# Sequence changes in a nanobody against a Sphingobacterium putative acetyltransferase

The target is a putative acetyltransferase from Sphingobacterium.

Target sequence: MEKITFRFGTLHDIVSLQELFVGTIKSICIQDYSAEQVAVWSSGSENMQRWTQVLTEQYVLIAVLNNSIVGFCTLAEGRYIDLFFVHKDYQGQKIASQLYQYIEAEARRQNTDRLTADVSKTAKPFFIKMGFTTVKEQEVILKDVAFINYKMVKAITPNQNSACFGL

Starting nanobody, numbered sequentially: QVQLQESGGGLVQPGGSLRLSCIASGRTDLINIMGWFRQVPGKERTFVSGINIFSRKTYYVNSVKGRFTISRDRAKNTVYLQMNSLKPEDTAVYYCAAKLLLEEGPYWGQGTQVTVSS

Folding the sequences together gives this model.
Amino acid sequence: MEKITFRFGTLHDIVSLQELFVGTIKSICIQDYSAEQVAVWSSGSENMQRWTQVLTEQYVLIAVLNNSIVGFCTLAEGRYIDLFFVHKDYQGQKIASQLYQYIEAEARRQNTDRLTADVSKTAKPFFIKMGFTTVKEQEVILKDVAFINYKMVKAITPNQNSACFGL
Amino acid sequence: QVQLQESGGGLVQPGGSLRLSCIASGRTDLINIMGWFRQVPGKERTFVSGINIFSRKTYYVNSVKGRFTISRDRAKNTVYLQMNSLKPEDTAVYYCAAKLLLEEGPYWGQGTQVTVSS
């Protein structure tokens, strides 16, 4: 049985992460969103400037199994979970839970006391399981198409004595 | 899994400047934070400066704020410590450090001597 490993993302990963993003949206999110909504949302992979900024400015964590990327997540400014995706063929709470645990630990290391995310209908049950609560349901317009997602938050305890090296 | 090589140390007059470099090799895709510690003989190694490789958030001990600047070149897996307005109390062996994903404690370089002497 092969073990899931983790590493940080680099600009060399950008195409693979875009493919995972598109594949997950088109295969998993169709249960909760229309075909038009899925098409508009997955077209976000075309924004190279955003993807470059994510990979150069955010904490990007990648899960690998059998030399393939099977999930990734990103943390902006130590407090905002921007992207969180697990490959359609590896849908289980174990990969997602492990990615989340690393994200929370990084936020605590950066002295964050509150995590936030804008969470899809599809991902909402997972975030509830991780201890997030819904602040509000919101309508987001992308390319003139309306989406429902949820602003969610979780209070966390920062590492009280953390220097950046934890010494 | 990671090797760190420092350079740029030397002898300098008070008020002078030095620029330290640290090149990382090996599993650099596991590095979360890089930075610098320093050690005076007979005393424990102490934190000087650090940088988060991705967010570019920087950290400094109070005694060096405004005088030292940490930066990084991600393509070269290198971090730099620009040390200005050097004082005799900055004399130490400076060690590059890297904190990895899932690793306790940092990886260390071999150290480079900085001597500030009037």

All structures and outcomes are computed rather than measured, with each change judged by how its predicted interface scores.

## I33L

Binder Ile33, in CDR1, rests against target Cys164 and Phe165. With leucine here, the variant ranks far lower than the starting design, which remains the baseline. No reliable pose emerges, so the reason is uncertain, but the site may need isoleucine's branching close to the backbone.

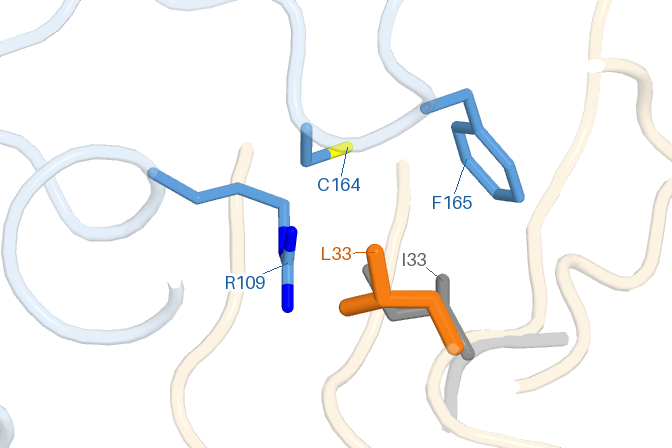
I33L is shown near target Arg109, Cys164 and Phe165, with the old side chain gray, the new one orange and target residues blue. The close-ups each come from a single predicted structure, whose polar contacts are dashed; the discussion ignores those that don't recur across predictions.

## L101Y

In CDR3, binder Leu101 sits among target Phe6, Arg7, Phe8, Leu61 and Tyr102. Predicted affinity decreases sharply with tyrosine, and the change is dropped. The variant cannot be placed with confidence. A larger, rigid ring with a polar hydroxyl plausibly fits this mostly hydrophobic pocket poorly.

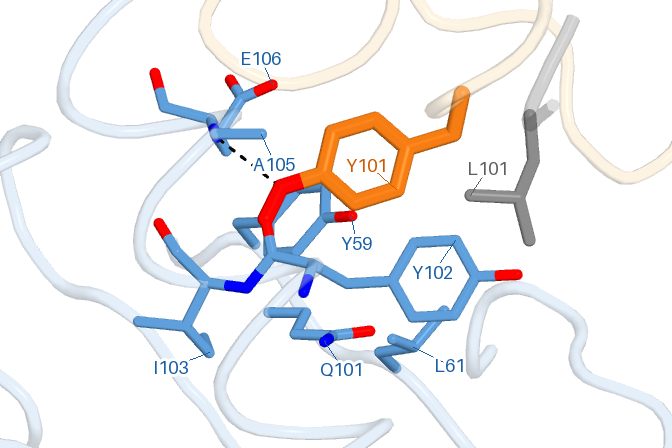
L101Y is shown among target residues including Tyr59, Leu61, Tyr102 and Glu106.

## R56M

Binder Arg56, in CDR2, has no consistent contact with the target. The methionine variant is far inferior by the score, so arginine stays. The pose becomes uncertain, and direct contacts do not explain the loss.

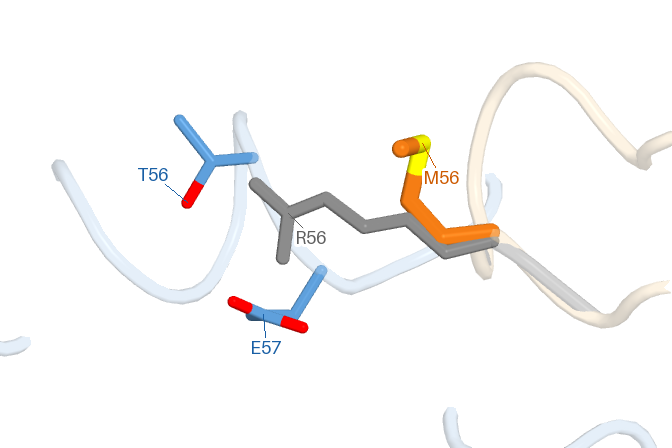
R56M is overlaid on the earlier design's pose, near target Thr56 and Glu57.

## L102D

Binder Leu102, in CDR3, leans against target Tyr102. With aspartate, predicted affinity increases, and this variant becomes the baseline.

Binder Asp102 keeps the contact and adds a hydrogen bond to the tyrosine, while binder Arg74 loses its hydrogen bond to the backbone of target Gly9. The gain probably comes from giving the tyrosine a polar partner, a role leucine cannot fill.

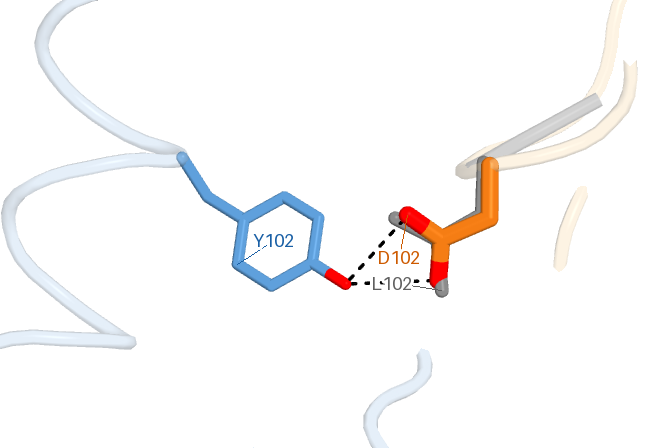
L102D is shown beside target Tyr102.

## A97Y

At the base of CDR3, the small binder residue Ala97 touches target Phe165. Tyrosine here ranks lower than the baseline and is not retained.

The new ring still meets target Phe165, as binder Tyr59 now does. However, binder Phe37 and Lys99 lose contact with that residue, and binder Ile33 separates from target Cys164. The added bulk seems to disturb the pocket that holds the target's phenylalanine.

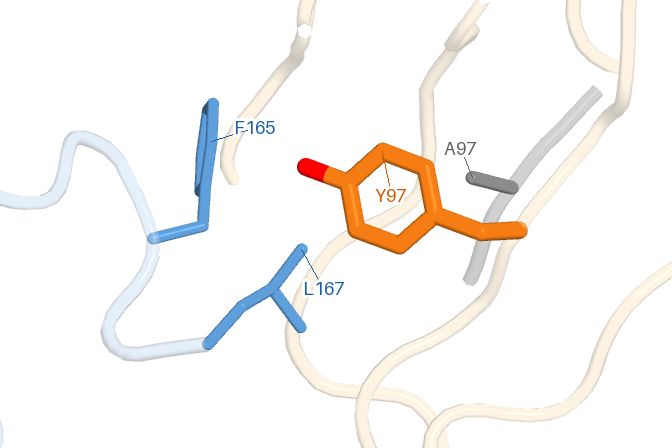
A97Y is shown with target Phe165 and Leu167.

## S55G

Binder Ser55, in CDR2, lies against target Gln110. The glycine variant is superior by the score and is carried forward.

Gly55 only grazes target Gln110, and the new contacts appear elsewhere. Binder Arg74 meets target Thr56 and hydrogen-bonds to the backbone of target Gln58, while binder Trp108 reaches target Leu167. Glycine's backbone freedom may let the loop relax and the nanobody settle more favorably.

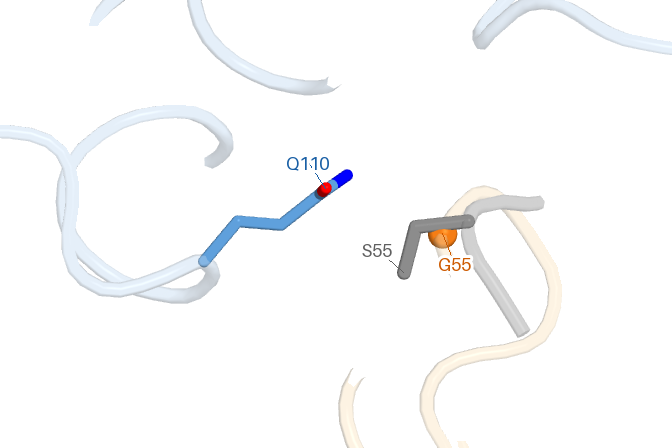
S55G is shown next to target Gln110.

## N52R

In CDR2, binder Asn52 hydrogen-bonds to target Glu106 and touches Gln110. Arginine leaves predicted affinity about the same, and the baseline keeps asparagine.

Arg52 forms a salt bridge with target Glu106, bonds to the backbone of Arg109 and still touches Gln110. Binder Gly55 and Arg56 also engage target Glu57. Against this, binder Asn32 loses its hydrogen bond to target Arg109, and binder Arg74 loses its recently gained contacts. The gains and losses appear to cancel.

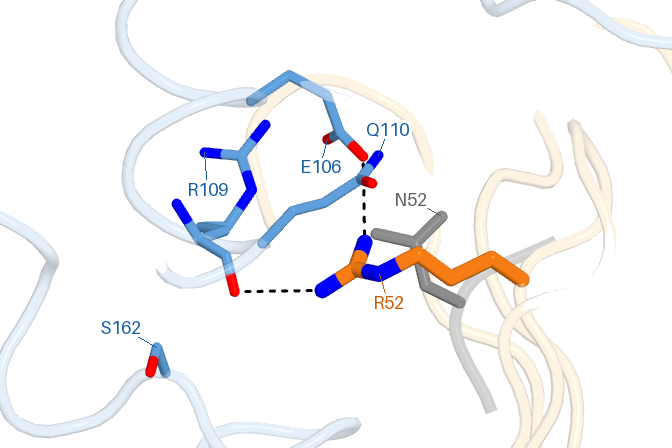
N52R is shown with target Glu106, Arg109, Gln110 and Ser162.

## L30I

Binder Leu30, in CDR1, lies along target Arg7. Predicted affinity is lower with isoleucine, so the baseline stands.

The Arg7 contact survives, but hydrogen bonds from binder Asn32, Arg74 and Asp102 to target Arg109, Gln58 and Tyr102, respectively, disappear. Moving the branch closer to the backbone may shift CDR1 enough to misalign polar contacts across the interface.

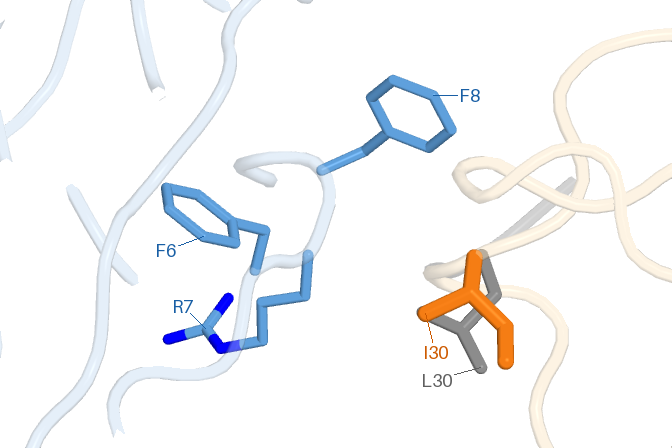
L30I is shown beside target Phe6, Arg7 and Phe8.

## D102Q

Binder Asp102 both touches and hydrogen-bonds to target Tyr102. The glutamine variant ranks about level with the baseline, and aspartate is kept.

Gln102 preserves both interactions, although binder Arg74 no longer rests on target Thr56. This suggests that hydrogen bonding matters more than negative charge at this position.

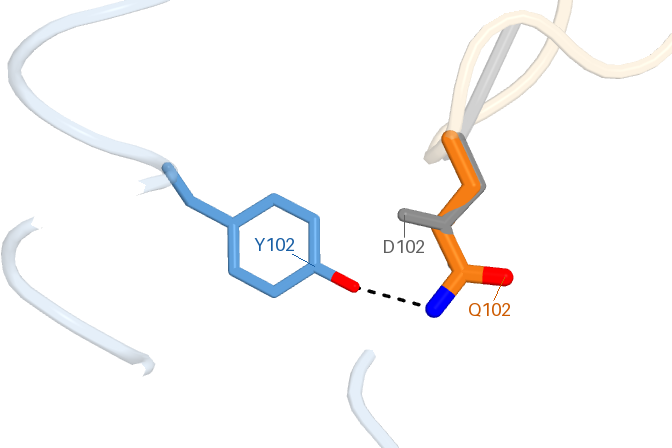
D102Q is shown with target Tyr102.

## D102F

Phenylalanine next replaces the same binder Asp102, the polar partner of target Tyr102. This variant is inferior by the score and is set aside.

The ring contacts target Phe6 and Tyr102 but cannot make the hydrogen bond, and binder Arg74 again comes off target Thr56. Taken with leucine, aspartate and glutamine, the result implies that a polar partner is worth more here than extra hydrophobic contact.

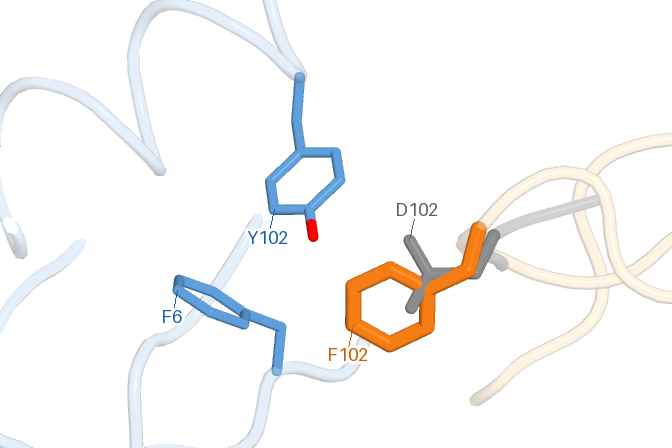
D102F is shown with target Phe6 and Tyr102.

## N32D and G55R

Binder Asn32, in CDR1, touches target Phe8 and hydrogen-bonds to Glu106 and Arg109, while binder Gly55 brushes target Gln110. With aspartate at 32 and arginine at 55, predicted affinity decreases, and neither is kept.

Asp32 retains the Phe8 contact but puts a negative charge near target Glu106. Arg55 forms a salt bridge with that glutamate, yet presses against the positive target Arg109. Elsewhere, binder Asp29 gains a salt bridge to target Arg7, while binder Asn52, Arg74 and Glu103 lose polar contacts. Like-charge repulsion is a plausible cause, though neither change is isolated.

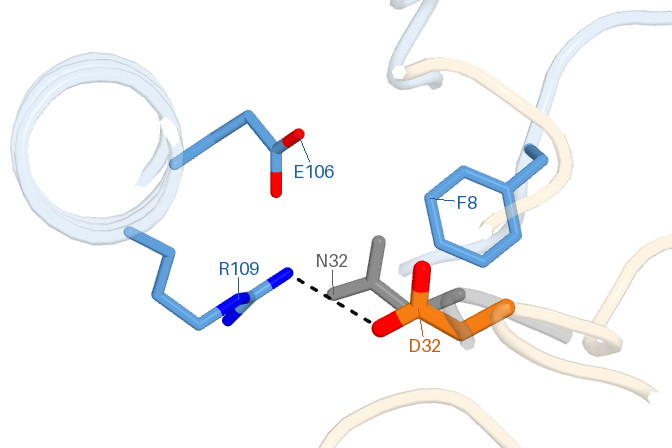
N32D is shown with target Phe8, Glu106 and Arg109.

## L30G and L101Q

Binder Leu30 contacts target Arg7, and binder Leu101 nestles among target Phe6, Phe8 and Tyr102. Changing them to glycine and glutamine gives a variant that ranks far lower, so both leucines stay.

There is no dependable pose to inspect. Removing one hydrophobic side chain and making the other polar probably weakens packing on the target's strand, but their separate costs are unknown.

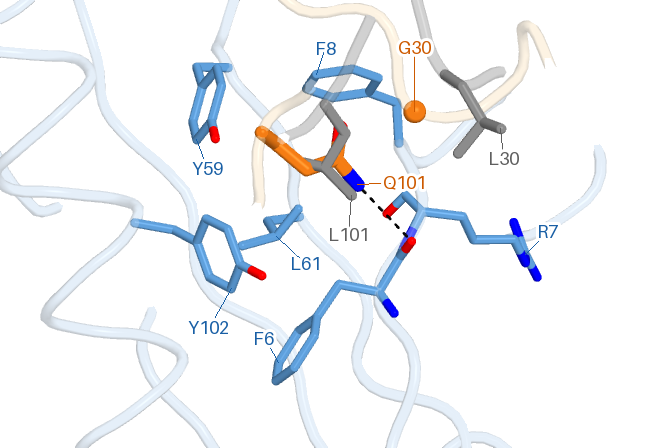
L101Q and L30G are shown with target residues including Phe6, Arg7, Phe8 and Tyr102.

## D29Y and F54W

In CDR1, binder Asp29 touches target Arg7 and forms a backbone-to-backbone hydrogen bond with Phe8. In CDR2, binder Phe54 sits against target Phe8 and Tyr59. With tyrosine at 29 and tryptophan at 54, predicted affinity is far lower, and the pair is discarded.

Tyr29 still meets target Arg7 but lacks the backbone bond, and Trp54 trades target Tyr59 for Thr10. Binder Asn32 and Arg74 also lose hydrogen bonds, although binder Lys57 gains contact with target Gln110. Either larger side chain could be displacing its loop.

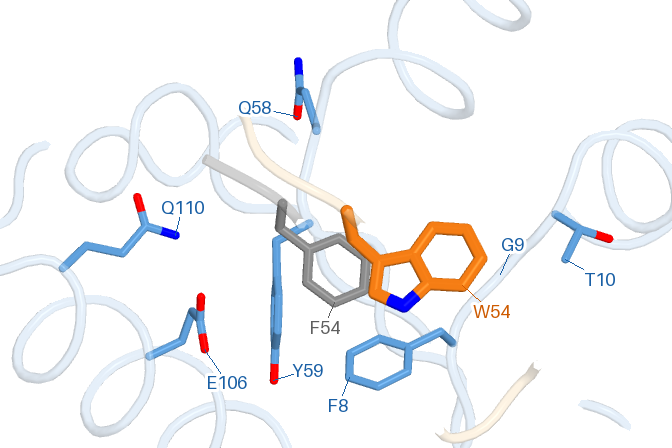
F54W is shown among target residues including Phe8, Thr10 and Tyr59.

## D29E and G35A

Glutamate lengthens binder Asp29, which engages target Arg7 and Phe8. Alanine adds a methyl group at binder Gly35, a CDR1 residue only just within reach of target Phe165. The variant is far inferior by the score, and the baseline is unchanged.

Glu29 keeps aspartate's contacts and Ala35 meets target Phe165 more fully, but binder Asn32 and Arg74 lose their hydrogen bonds to target Arg109 and Gln58. These differences do not readily explain so large a drop. Crowding around Phe165 is possible, but either change could be responsible.

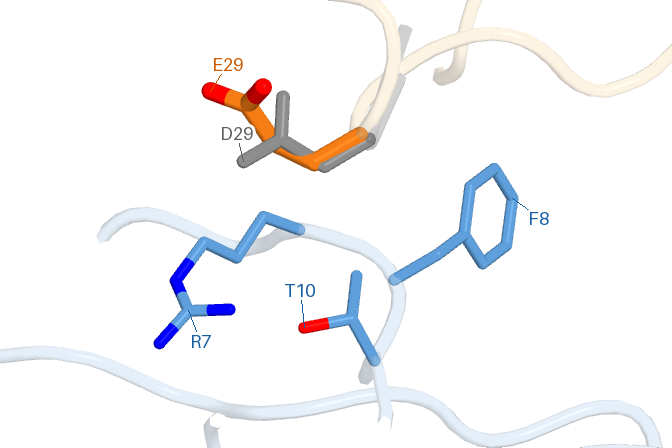
D29E is shown with target Arg7, Phe8 and Thr10.

## G50D and K57R

Both changes lie in CDR2, where binder Gly50 makes only marginal contact with target Cys164 and Phe165, as binder Lys57 does with target Asn111. With aspartate at 50 and arginine at 57, the variant ranks higher and becomes the baseline.

Asp50 fits against target Ala163, Cys164 and Phe165 and hydrogen-bonds to the backbone at Cys164 and Phe165. Arg57 bonds to the backbone of target Ser162. Nearby packing rearranges: binder Phe47 leaves target Cys164 and Phe165 for Ala163, which binder Tyr59 also reaches, and binder Phe37 loses target Leu167. Carboxylates suit backbone NH groups and arginine suits carbonyls, so the pair may secure this target loop, though neither can be credited alone.

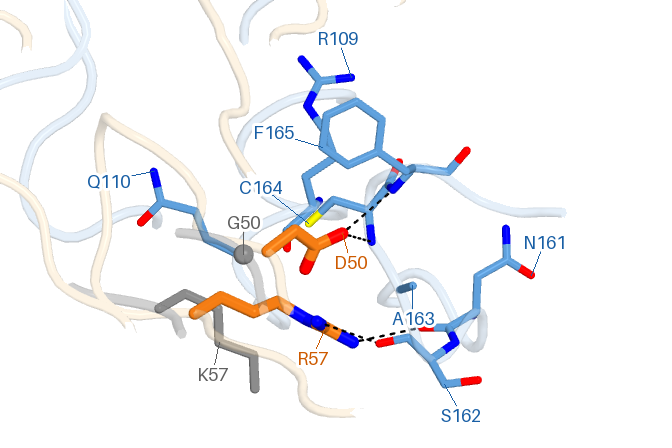
G50D and K57R are shown with target residues including Ser162, Ala163, Cys164 and Phe165.

## L102D, S55G, G50D and K57R together

The best design overall carries these four changes. Its predicted affinity is far higher than that of the starting nanobody, and its interface is modelled with confidence.

Final sequence: QVQLQESGGGLVQPGGSLRLSCIASGRTDLINIMGWFRQVPGKERTFVSDINIFGRRTYYVNSVKGRFTISRDRAKNTVYLQMNSLKPEDTAVYYCAAKLLDEEGPYWGQGTQVTVSS

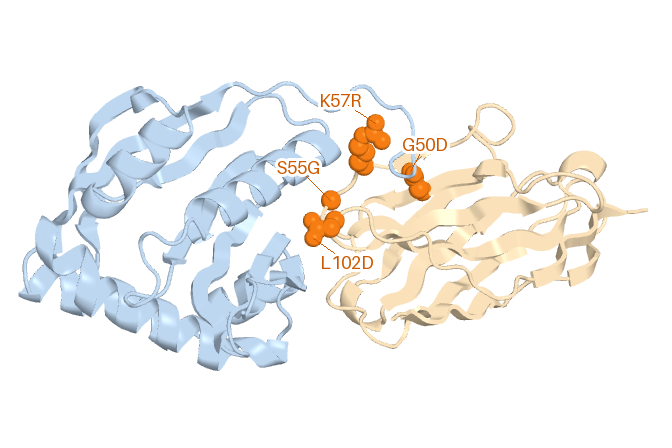
The final complex is shown with the target pale blue, the binder pale orange and the side chains that differ from the start as orange spheres.

## What the predictions favor

Around target Phe6, Arg7 and Phe8, the predictions favor closely fitted hydrophobic side chains, as in binder Leu30, Phe54 and Leu101, together with the backbone hydrogen bond from binder Asp29. Target Phe165 is best served by a pocket of binder Ile33, Phe37, Lys99 and Pro106, with a small residue at 97.

Polar contacts complete the interface. Binder position 102 favors a hydrogen-bonding partner for target Tyr102, either aspartate or glutamine. Neutral binder Asn32 and Asn52 suit the mixed charges of target Glu106 and Arg109, although arginine is tolerated at 52. In CDR2, the predictions also favor glycine at 55, retention of Arg56, and the Asp50 and Arg57 pair facing the target loop's backbone.

The predictions argue against aromatic rings at binder positions 97, 101 and 102, and against swapping leucine and isoleucine at 30 or 33. With less certainty, because the changes come in pairs, they also discourage enlarging binder positions 29, 35 and 54 or placing like charges beside target Glu106 and Arg109.